# Editing a nanobody against an HxlR-type helix-turn-helix protein

The target is an HTH hxlR-type domain-containing protein from Bacteroidota.

Target sequence: MSTYQRKTPLKNDCAIEKALHVISGKWKPAILSTLLQHNLRLKDIQQGLPEASKRALTQQLGEMLNDGLIQKKDFDVYPKRTEYSITPLGSKLVTVFESLTEFGENL

Starting nanobody, numbered sequentially along the chain: QVQLVESGGGLVQAGGSLRLSCAASGIVFRLNAMAWYRQDPGKQRALVARITSLGRTNYDDSVKGRFTISRDNAKNTVHLQMNSLKPEDTAVYYCNAEGQLIKWEYWGQGTQVTVSS

Modelled complex:
Amino acid sequence: MSTYQRKTPLKNDCAIEKALHVISGKWKPAILSTLLQHNLRLKDIQQGLPEASKRALTQQLGEMLNDGLIQKKDFDVYPKRTEYSITPLGSKLVTVFESLTEFGENL
Amino acid sequence: QVQLVESGGGLVQAGGSLRLSCAASGIVFRLNAMAWYRQDPGKQRALVARITSLGRTNYDDSVKGRFTISRDNAKNTVHLQMNSLKPEDTAVYYCNAEGQLIKWEYWGQGTQVTVSS
Repeated sequence: MSTYQRKTPLKNDCAIEKALHVISGKWKPAILSTLLQHNLRLKDIQQGLPEASKRALTQQLGEMLNDGLIQKKDFDVYPKRTEYSITPLGSKLVTVFESLTEFGENL
Repeated sequence: QVQLVESGGGLVQAGGSLRLSCAASGIVFRLNAMAWYRQDPGKQRALVARITSLGRTNYDDSVKGRFTISRDNAKNTVHLQMNSLKPEDTAVYYCNAEGQLIKWEYWGQGTQVTVSS
């Protein structure tokens, strides 16, 4: 499993900057908003975001795992199954994304 | 588990009205645009009306002025008020929720609307 690394550390301890930092990324809002509704396998994410390279998806999933927003479960079954799901911390994003959607619709 | 359950279809005389309802569960309703589609035998589903989370609407030209889509975010429901119905409005109507990933749309099982002359 590749280890994710942030290019830029957080500049200060501002709460809104921290929040924006962990949800920022080309694919993160789409992945997170969907995970708020149901679990996803990597292939489901790839099929739903065909413009995204596997490398970019894996990198952003790793960042969200490291930030504690999502979790990964490997099932020891045949064929092997890995699912991503939202964590209790990540689930707090429901109201955040509802507000962002409302704001975006006014632009 | 995502479920969209339609109701309110049936048989109505031309010139009459019907109100379709769709109850959504298992989604974060306010994150989805909602829509009604229709399907004629042998054809692809066609958009009838769409409503965004802020209530902005789009209608197929053939139903403008006759149909009204609305949503109730507190009850997780979307409605289609169908007035001045014509026999050509006869179809199966499907509730749709438009997800964030391109390939993930959520669909109901459909409700039959039949308009007799």

All structures and binding effects here are computed estimates, and confirming them would take experiments.

## L54V

On a first pass, L54V in CDR2 was predicted to help binding. Like the leucine, valine packed against the target's helical residues E102 and E105, although the backbone hydrogen bond to E105 dropped out, as did a bond from binder N32 to target Q37. Those losses do not explain a gain, but a compact side chain may fit this surface more easily. This variant became the parent sequence.

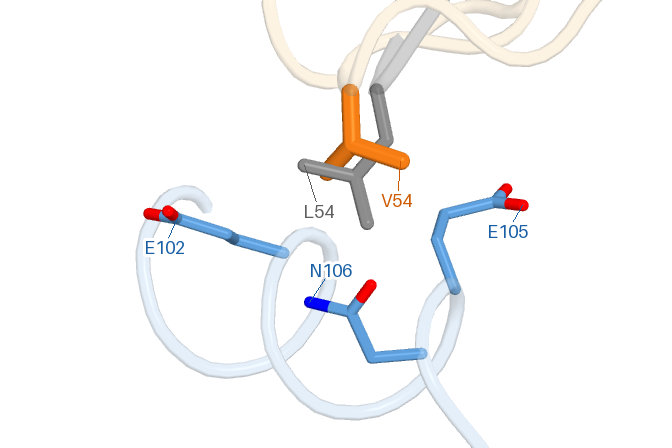
L54V beside target E102, E105 and N106, with the old side chain gray, the new one orange and target residues blue. Each close-up shows one of several predicted models, with close polar atoms joined by dashes; the text counts only contacts that most of the models share.

## V28L

V28L in CDR1 came out as affinity-reducing in the prediction. Leucine kept the valine's packing on target L36 and Q37 and its backbone hydrogen bond to Q37, and also reached V94. The binder's N32 bond returned too, so the contacts give no clear reason for the decline.

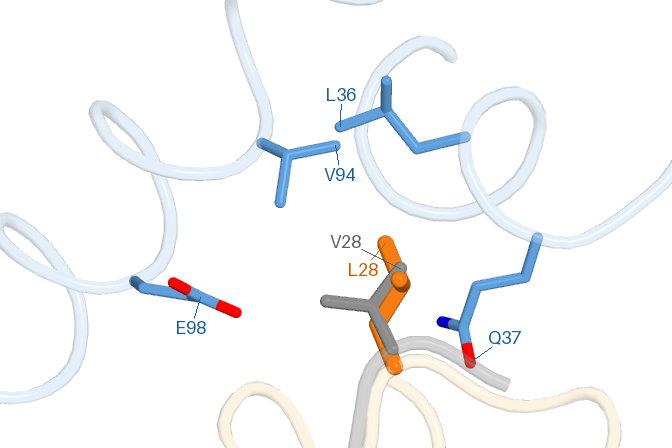
V28L with target L36, Q37, V94 and E98.

## Q100P

For the Q100P variant, the modelled interface bound worse. This CDR3 residue traded packing on target S33 for A30. Binder I102 and K103 gained contacts, but in CDR1, V28 lost target L36 and L31 lost E98. Proline restricts the backbone and may have repositioned CDR3 at CDR1's expense.

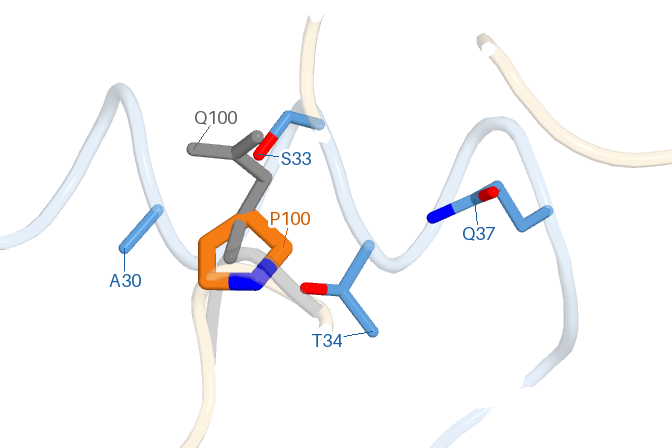
Q100P with target A30, S33, T34 and Q37.

## V28M and Q100L

Under V28M and Q100L together, predicted binding was worse. Methionine added target V94 to the L36 and Q37 packing but lost the backbone hydrogen bond to Q37. Leucine kept target S33 and added A30, while binder K103 gained a salt bridge to target D44. The lost bond may have mattered, though the two edits cannot be judged separately.

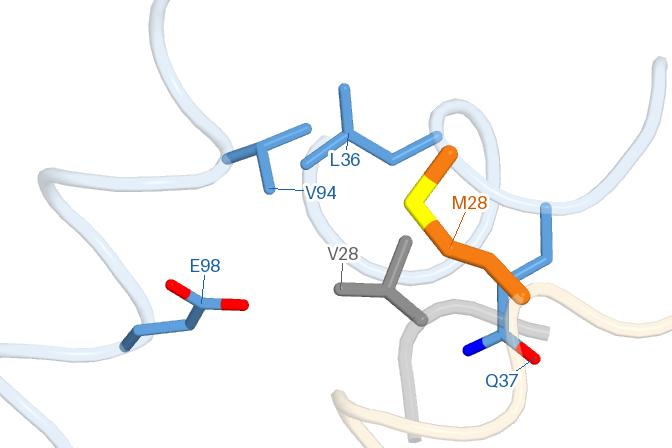
V28M with target L36, Q37, V94 and E98.

## L101I

L101I in CDR3 appeared to hurt binding in the model. Leucine had packed on target A30, T34, L40 and L49, a largely nonpolar patch, whereas isoleucine held only A30. Branching next to the backbone probably suited this loop position poorly, even with the same side-chain volume.

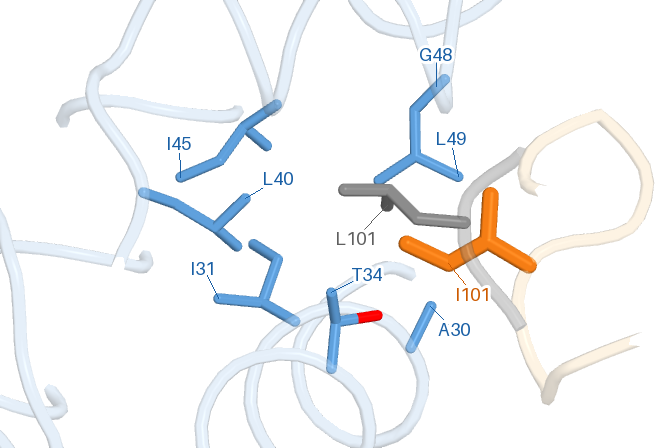
L101I with target A30, I31, T34, L40, I45, G48 and L49.

## S53L

The computed effect of S53L in CDR2 was to reduce affinity. Serine had only grazed target T101 and E105, while leucine packed on T101 and E102. The nanobody shifted, with binder I102 gaining target A30 and L49, but Q100 losing S33 and L101 losing L49. There was probably too little room for leucine against this helix.

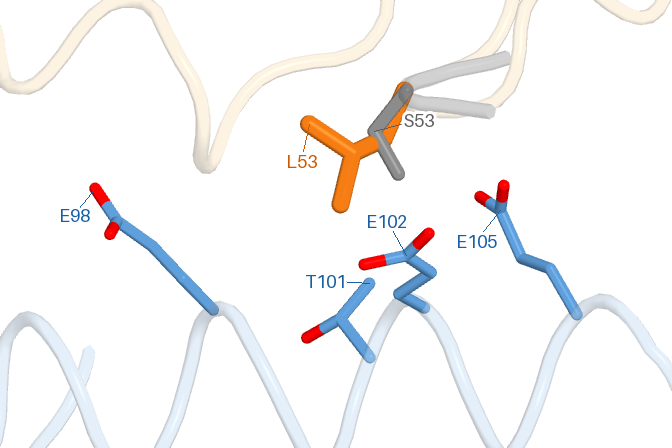
S53L with target E98, T101, E102 and E105.

## T52P

With T52P in CDR2, the interface was predicted to bind worse. Threonine had packed on target E105, but proline found no stable contact. Binder V54 lost target E102, R56 lost its hydrogen bond to the E105 backbone, and L31 lost E98, although R30 gained contacts, including a salt bridge to E105. Proline may have distorted the backbone that presents CDR2.

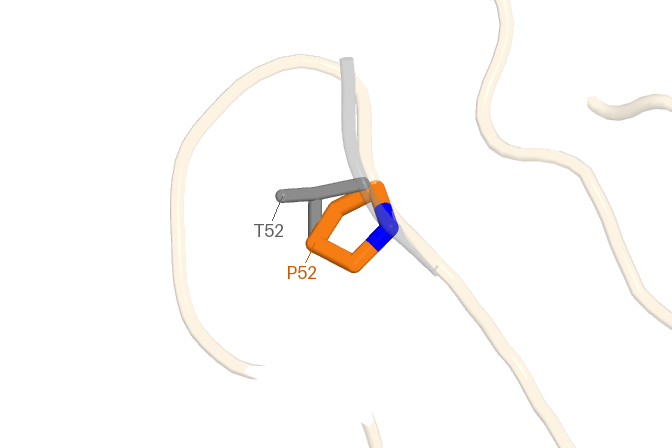
T52P, with the old binder laid onto the new pose and no target residue near enough to draw.

## I27H and L31Q

Under the CDR1 pair I27H and L31Q, predicted binding was far worse. Isoleucine had packed on target Q37, and leucine on F97 and E98. The variant could not be placed reliably on the target, so no new contacts can be described. Making two hydrophobic contact residues polar is a plausible cause, but either edit could have dominated.

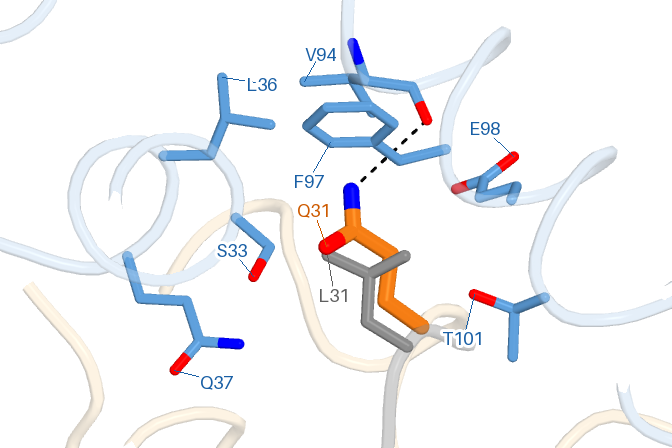
L31Q with target S33, L36, Q37, V94, F97, E98 and T101.

## L31V

L31V looked harmful to predicted binding. Valine still packed on target F97 and E98, and binder N32 regained its bond to Q37. With the same partners retained, the cause is uncertain, but the shorter side chain may have filled the space beside the aromatic ring less well.

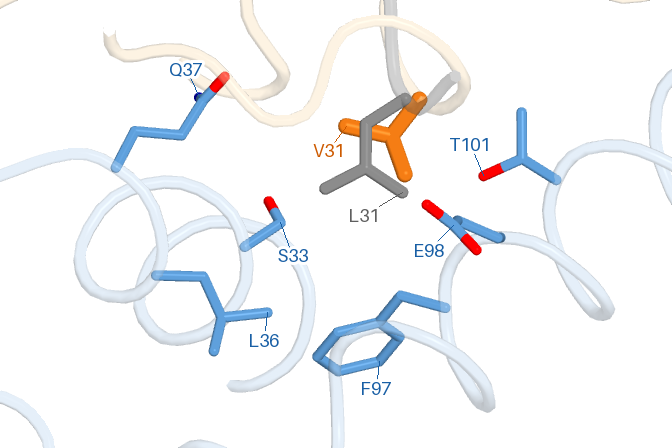
L31V with target S33, L36, Q37, F97, E98 and T101.

## T52V and L101G

Together, T52V and L101G were predicted to be strongly affinity-enhancing. Valine packed on target E105 as threonine had. Glycine gave up the leucine's packing and only brushed target A30 and L49. Elsewhere, binder I102 gained target A30, L31 gained L36 and N32 bonded to Q37, while Q100 lost S33.

Glycine may have let CDR3 settle differently, and valine preserves threonine's shape without a hydroxyl to satisfy. Neither was tested alone, so the credit belongs to the pair. Both joined L54V in the parent sequence.

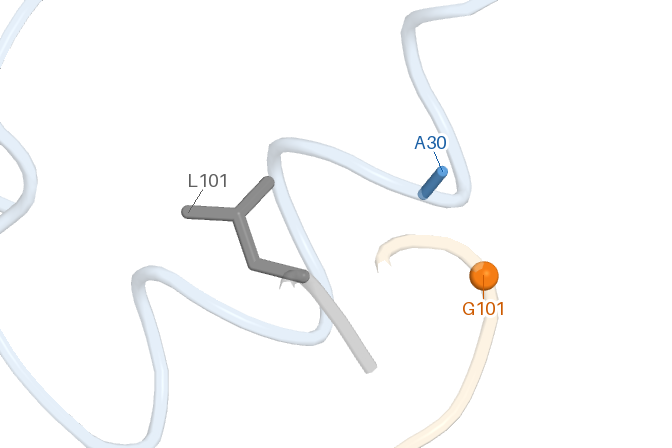
L101G near target A30, with the old binder laid onto the new pose.

## R30D

For the R30D variant, the computed interface bound far worse. This CDR1 arginine had formed salt bridges with target E98 and E102. Aspartate still packed on E98, but lost both bridges and set a negative charge beside it. Replacing attraction with repulsion on this acidic helix face is the likely explanation.

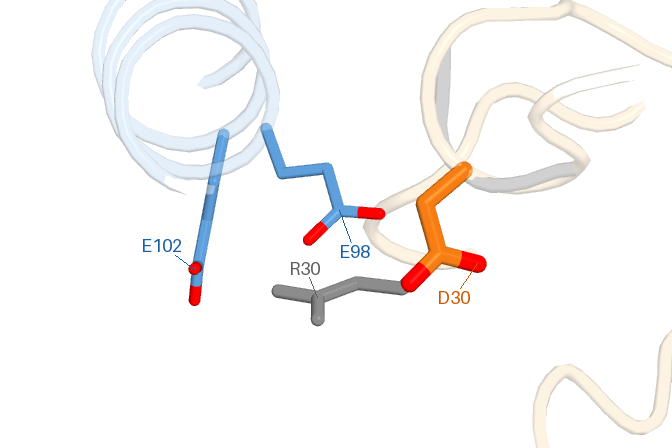
R30D with target E98 and E102.

## L31F

Under L31F, binding was expected to be worse. Phenylalanine kept the leucine's packing on target L36, F97 and E98 and added S33 and Q37, while binder Q100 gained a hydrogen bond to T101. The ring may have crowded the site despite touching more of it. With valine also unfavorable, leucine seemed the best fit among those tried.

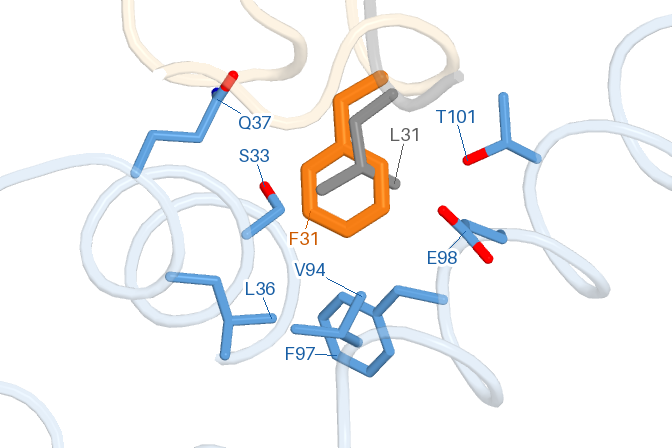
L31F with target S33, L36, Q37, V94, F97, E98 and T101.

## V54A

V54A seemed roughly neutral for predicted binding. Alanine lost the packing on target E102 but kept E105, including the backbone hydrogen bond, which was present again in the parent sequence. Binder L31 and I102 picked up target Q37 and I45, respectively. Position 54 apparently needed little bulk, and the parent sequence kept valine.

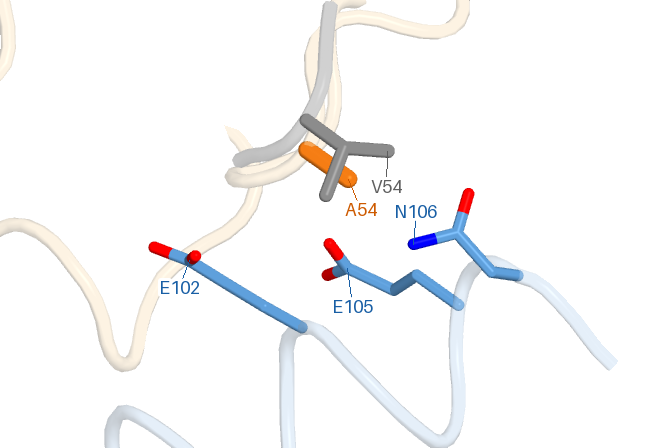
V54A with target E102, E105 and N106.

## V28F and G101P

The model marked V28F with G101P as affinity-reducing. Phenylalanine kept target L36 and Q37, including the backbone bond, but exchanged E98 for V94. Proline packed on target A30, which glycine had only skimmed. Binder L31 lost target L36, and W104 lost a hydrogen bond to H38. Either added bulk in CDR1 or a stiffer CDR3 could have been responsible.

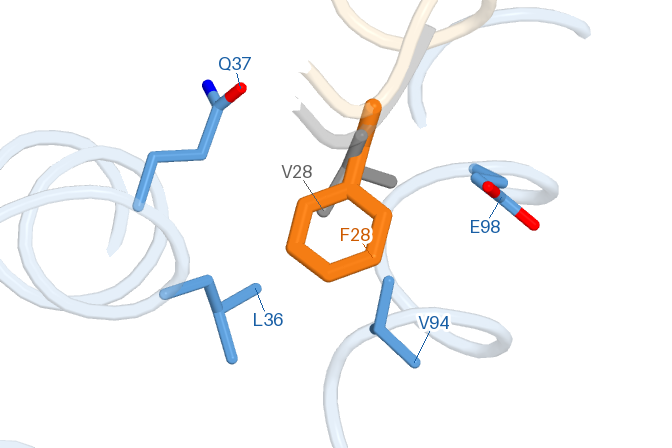
V28F with target L36, Q37, V94 and E98.

## R30Y and G101F

For the variant carrying R30Y and G101F, the modelled interface bound far worse. Tyrosine packed on target E98 and E102 but could not replace the arginine's salt bridges. Phenylalanine packed on target A30 and S33, where glycine had made little contact. Binder Q100 and W104 gained contacts, but V28 and L31 both lost target E98, and L31 lost L36. The missing charge fits the R30D result, although the ring at 101 may also have contributed.

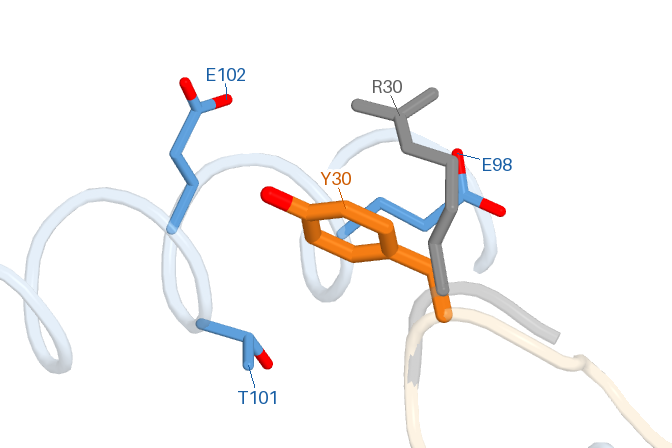
R30Y with target E98, T101 and E102.

## R56Q

Under R56Q in CDR2, predicted binding was essentially unaffected. Glutamine made the same hydrogen bond to the backbone of target E105, and binder S53 gained packing on E102. A hydrogen-bond donor seemed sufficient here, with or without a charge. The parent sequence retained arginine.

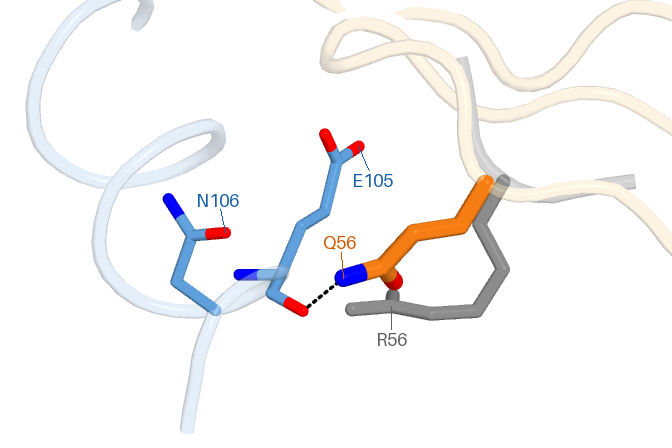
R56Q with target E105 and N106.

## G99D

G99D in CDR3 was predicted to help binding. Glycine had made only glancing contact with target Q37, whereas aspartate packed on T34 and hydrogen-bonded to it. Binder I102 gained a backbone hydrogen bond to T34 while losing I31, and binder S53 and Q100 gained packing on target E102 and T101, respectively. A short hydrogen-bond acceptor suits a threonine hydroxyl and may have helped seat the loop. The edit was kept.

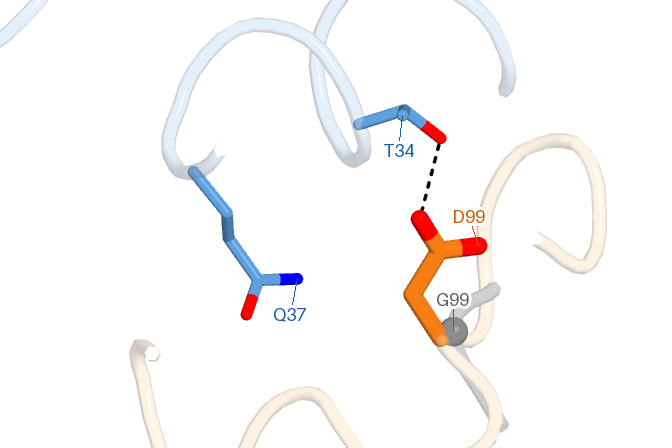
G99D with target T34 and Q37.

## The final design

The best design carried T52V, L54V, G99D and L101G. It was predicted to bind far better than the starting nanobody, with a confidently modelled interface.

Final sequence: QVQLVESGGGLVQAGGSLRLSCAASGIVFRLNAMAWYRQDPGKQRALVARIVSVGRTNYDDSVKGRFTISRDNAKNTVHLQMNSLKPEDTAVYYCNAEDQGIKWEYWGQGTQVTVSS

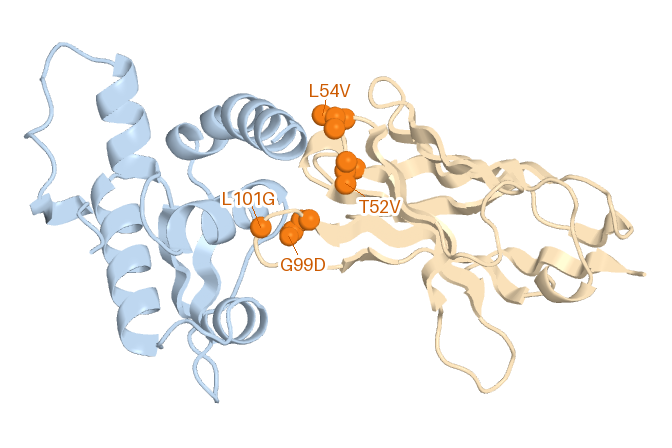
The final complex, with the target pale blue, the binder pale orange and side chains that differ from the start as orange spheres.

## What this target wants from a binder

In CDR1, the predictions favored a positive charge at binder position 30, where arginine bridged target E98 and E102. They also favored moderately sized aliphatic residues: L31 against target L36, F97 and E98, and V28 beside Q37, which both the V28 backbone and N32 hydrogen-bonded.

In CDR2, compact side chains were favored along target E102 and E105, with valine at binder position 52, serine at 53, and valine or alanine at 54. Position 56 accepted arginine or glutamine as a donor to the target backbone.

In CDR3, the predictions favored aspartate at 99 to engage target T34, and glycine at 101, though that was tested only alongside V52. In the final model, binder I102 covered target A30, T34, L40, G48 and L49, and W104 packed on H38, L40 and D44. Neither was varied, so their importance rests on contacts alone.

The predictions argued against a negative charge at binder position 30, leucine at 53, proline at 52 or 100, and smaller or aromatic replacements at 31. Every variant that enlarged position 28 also fared worse. Touching more target residues was not, on its own, a sign of better predicted binding.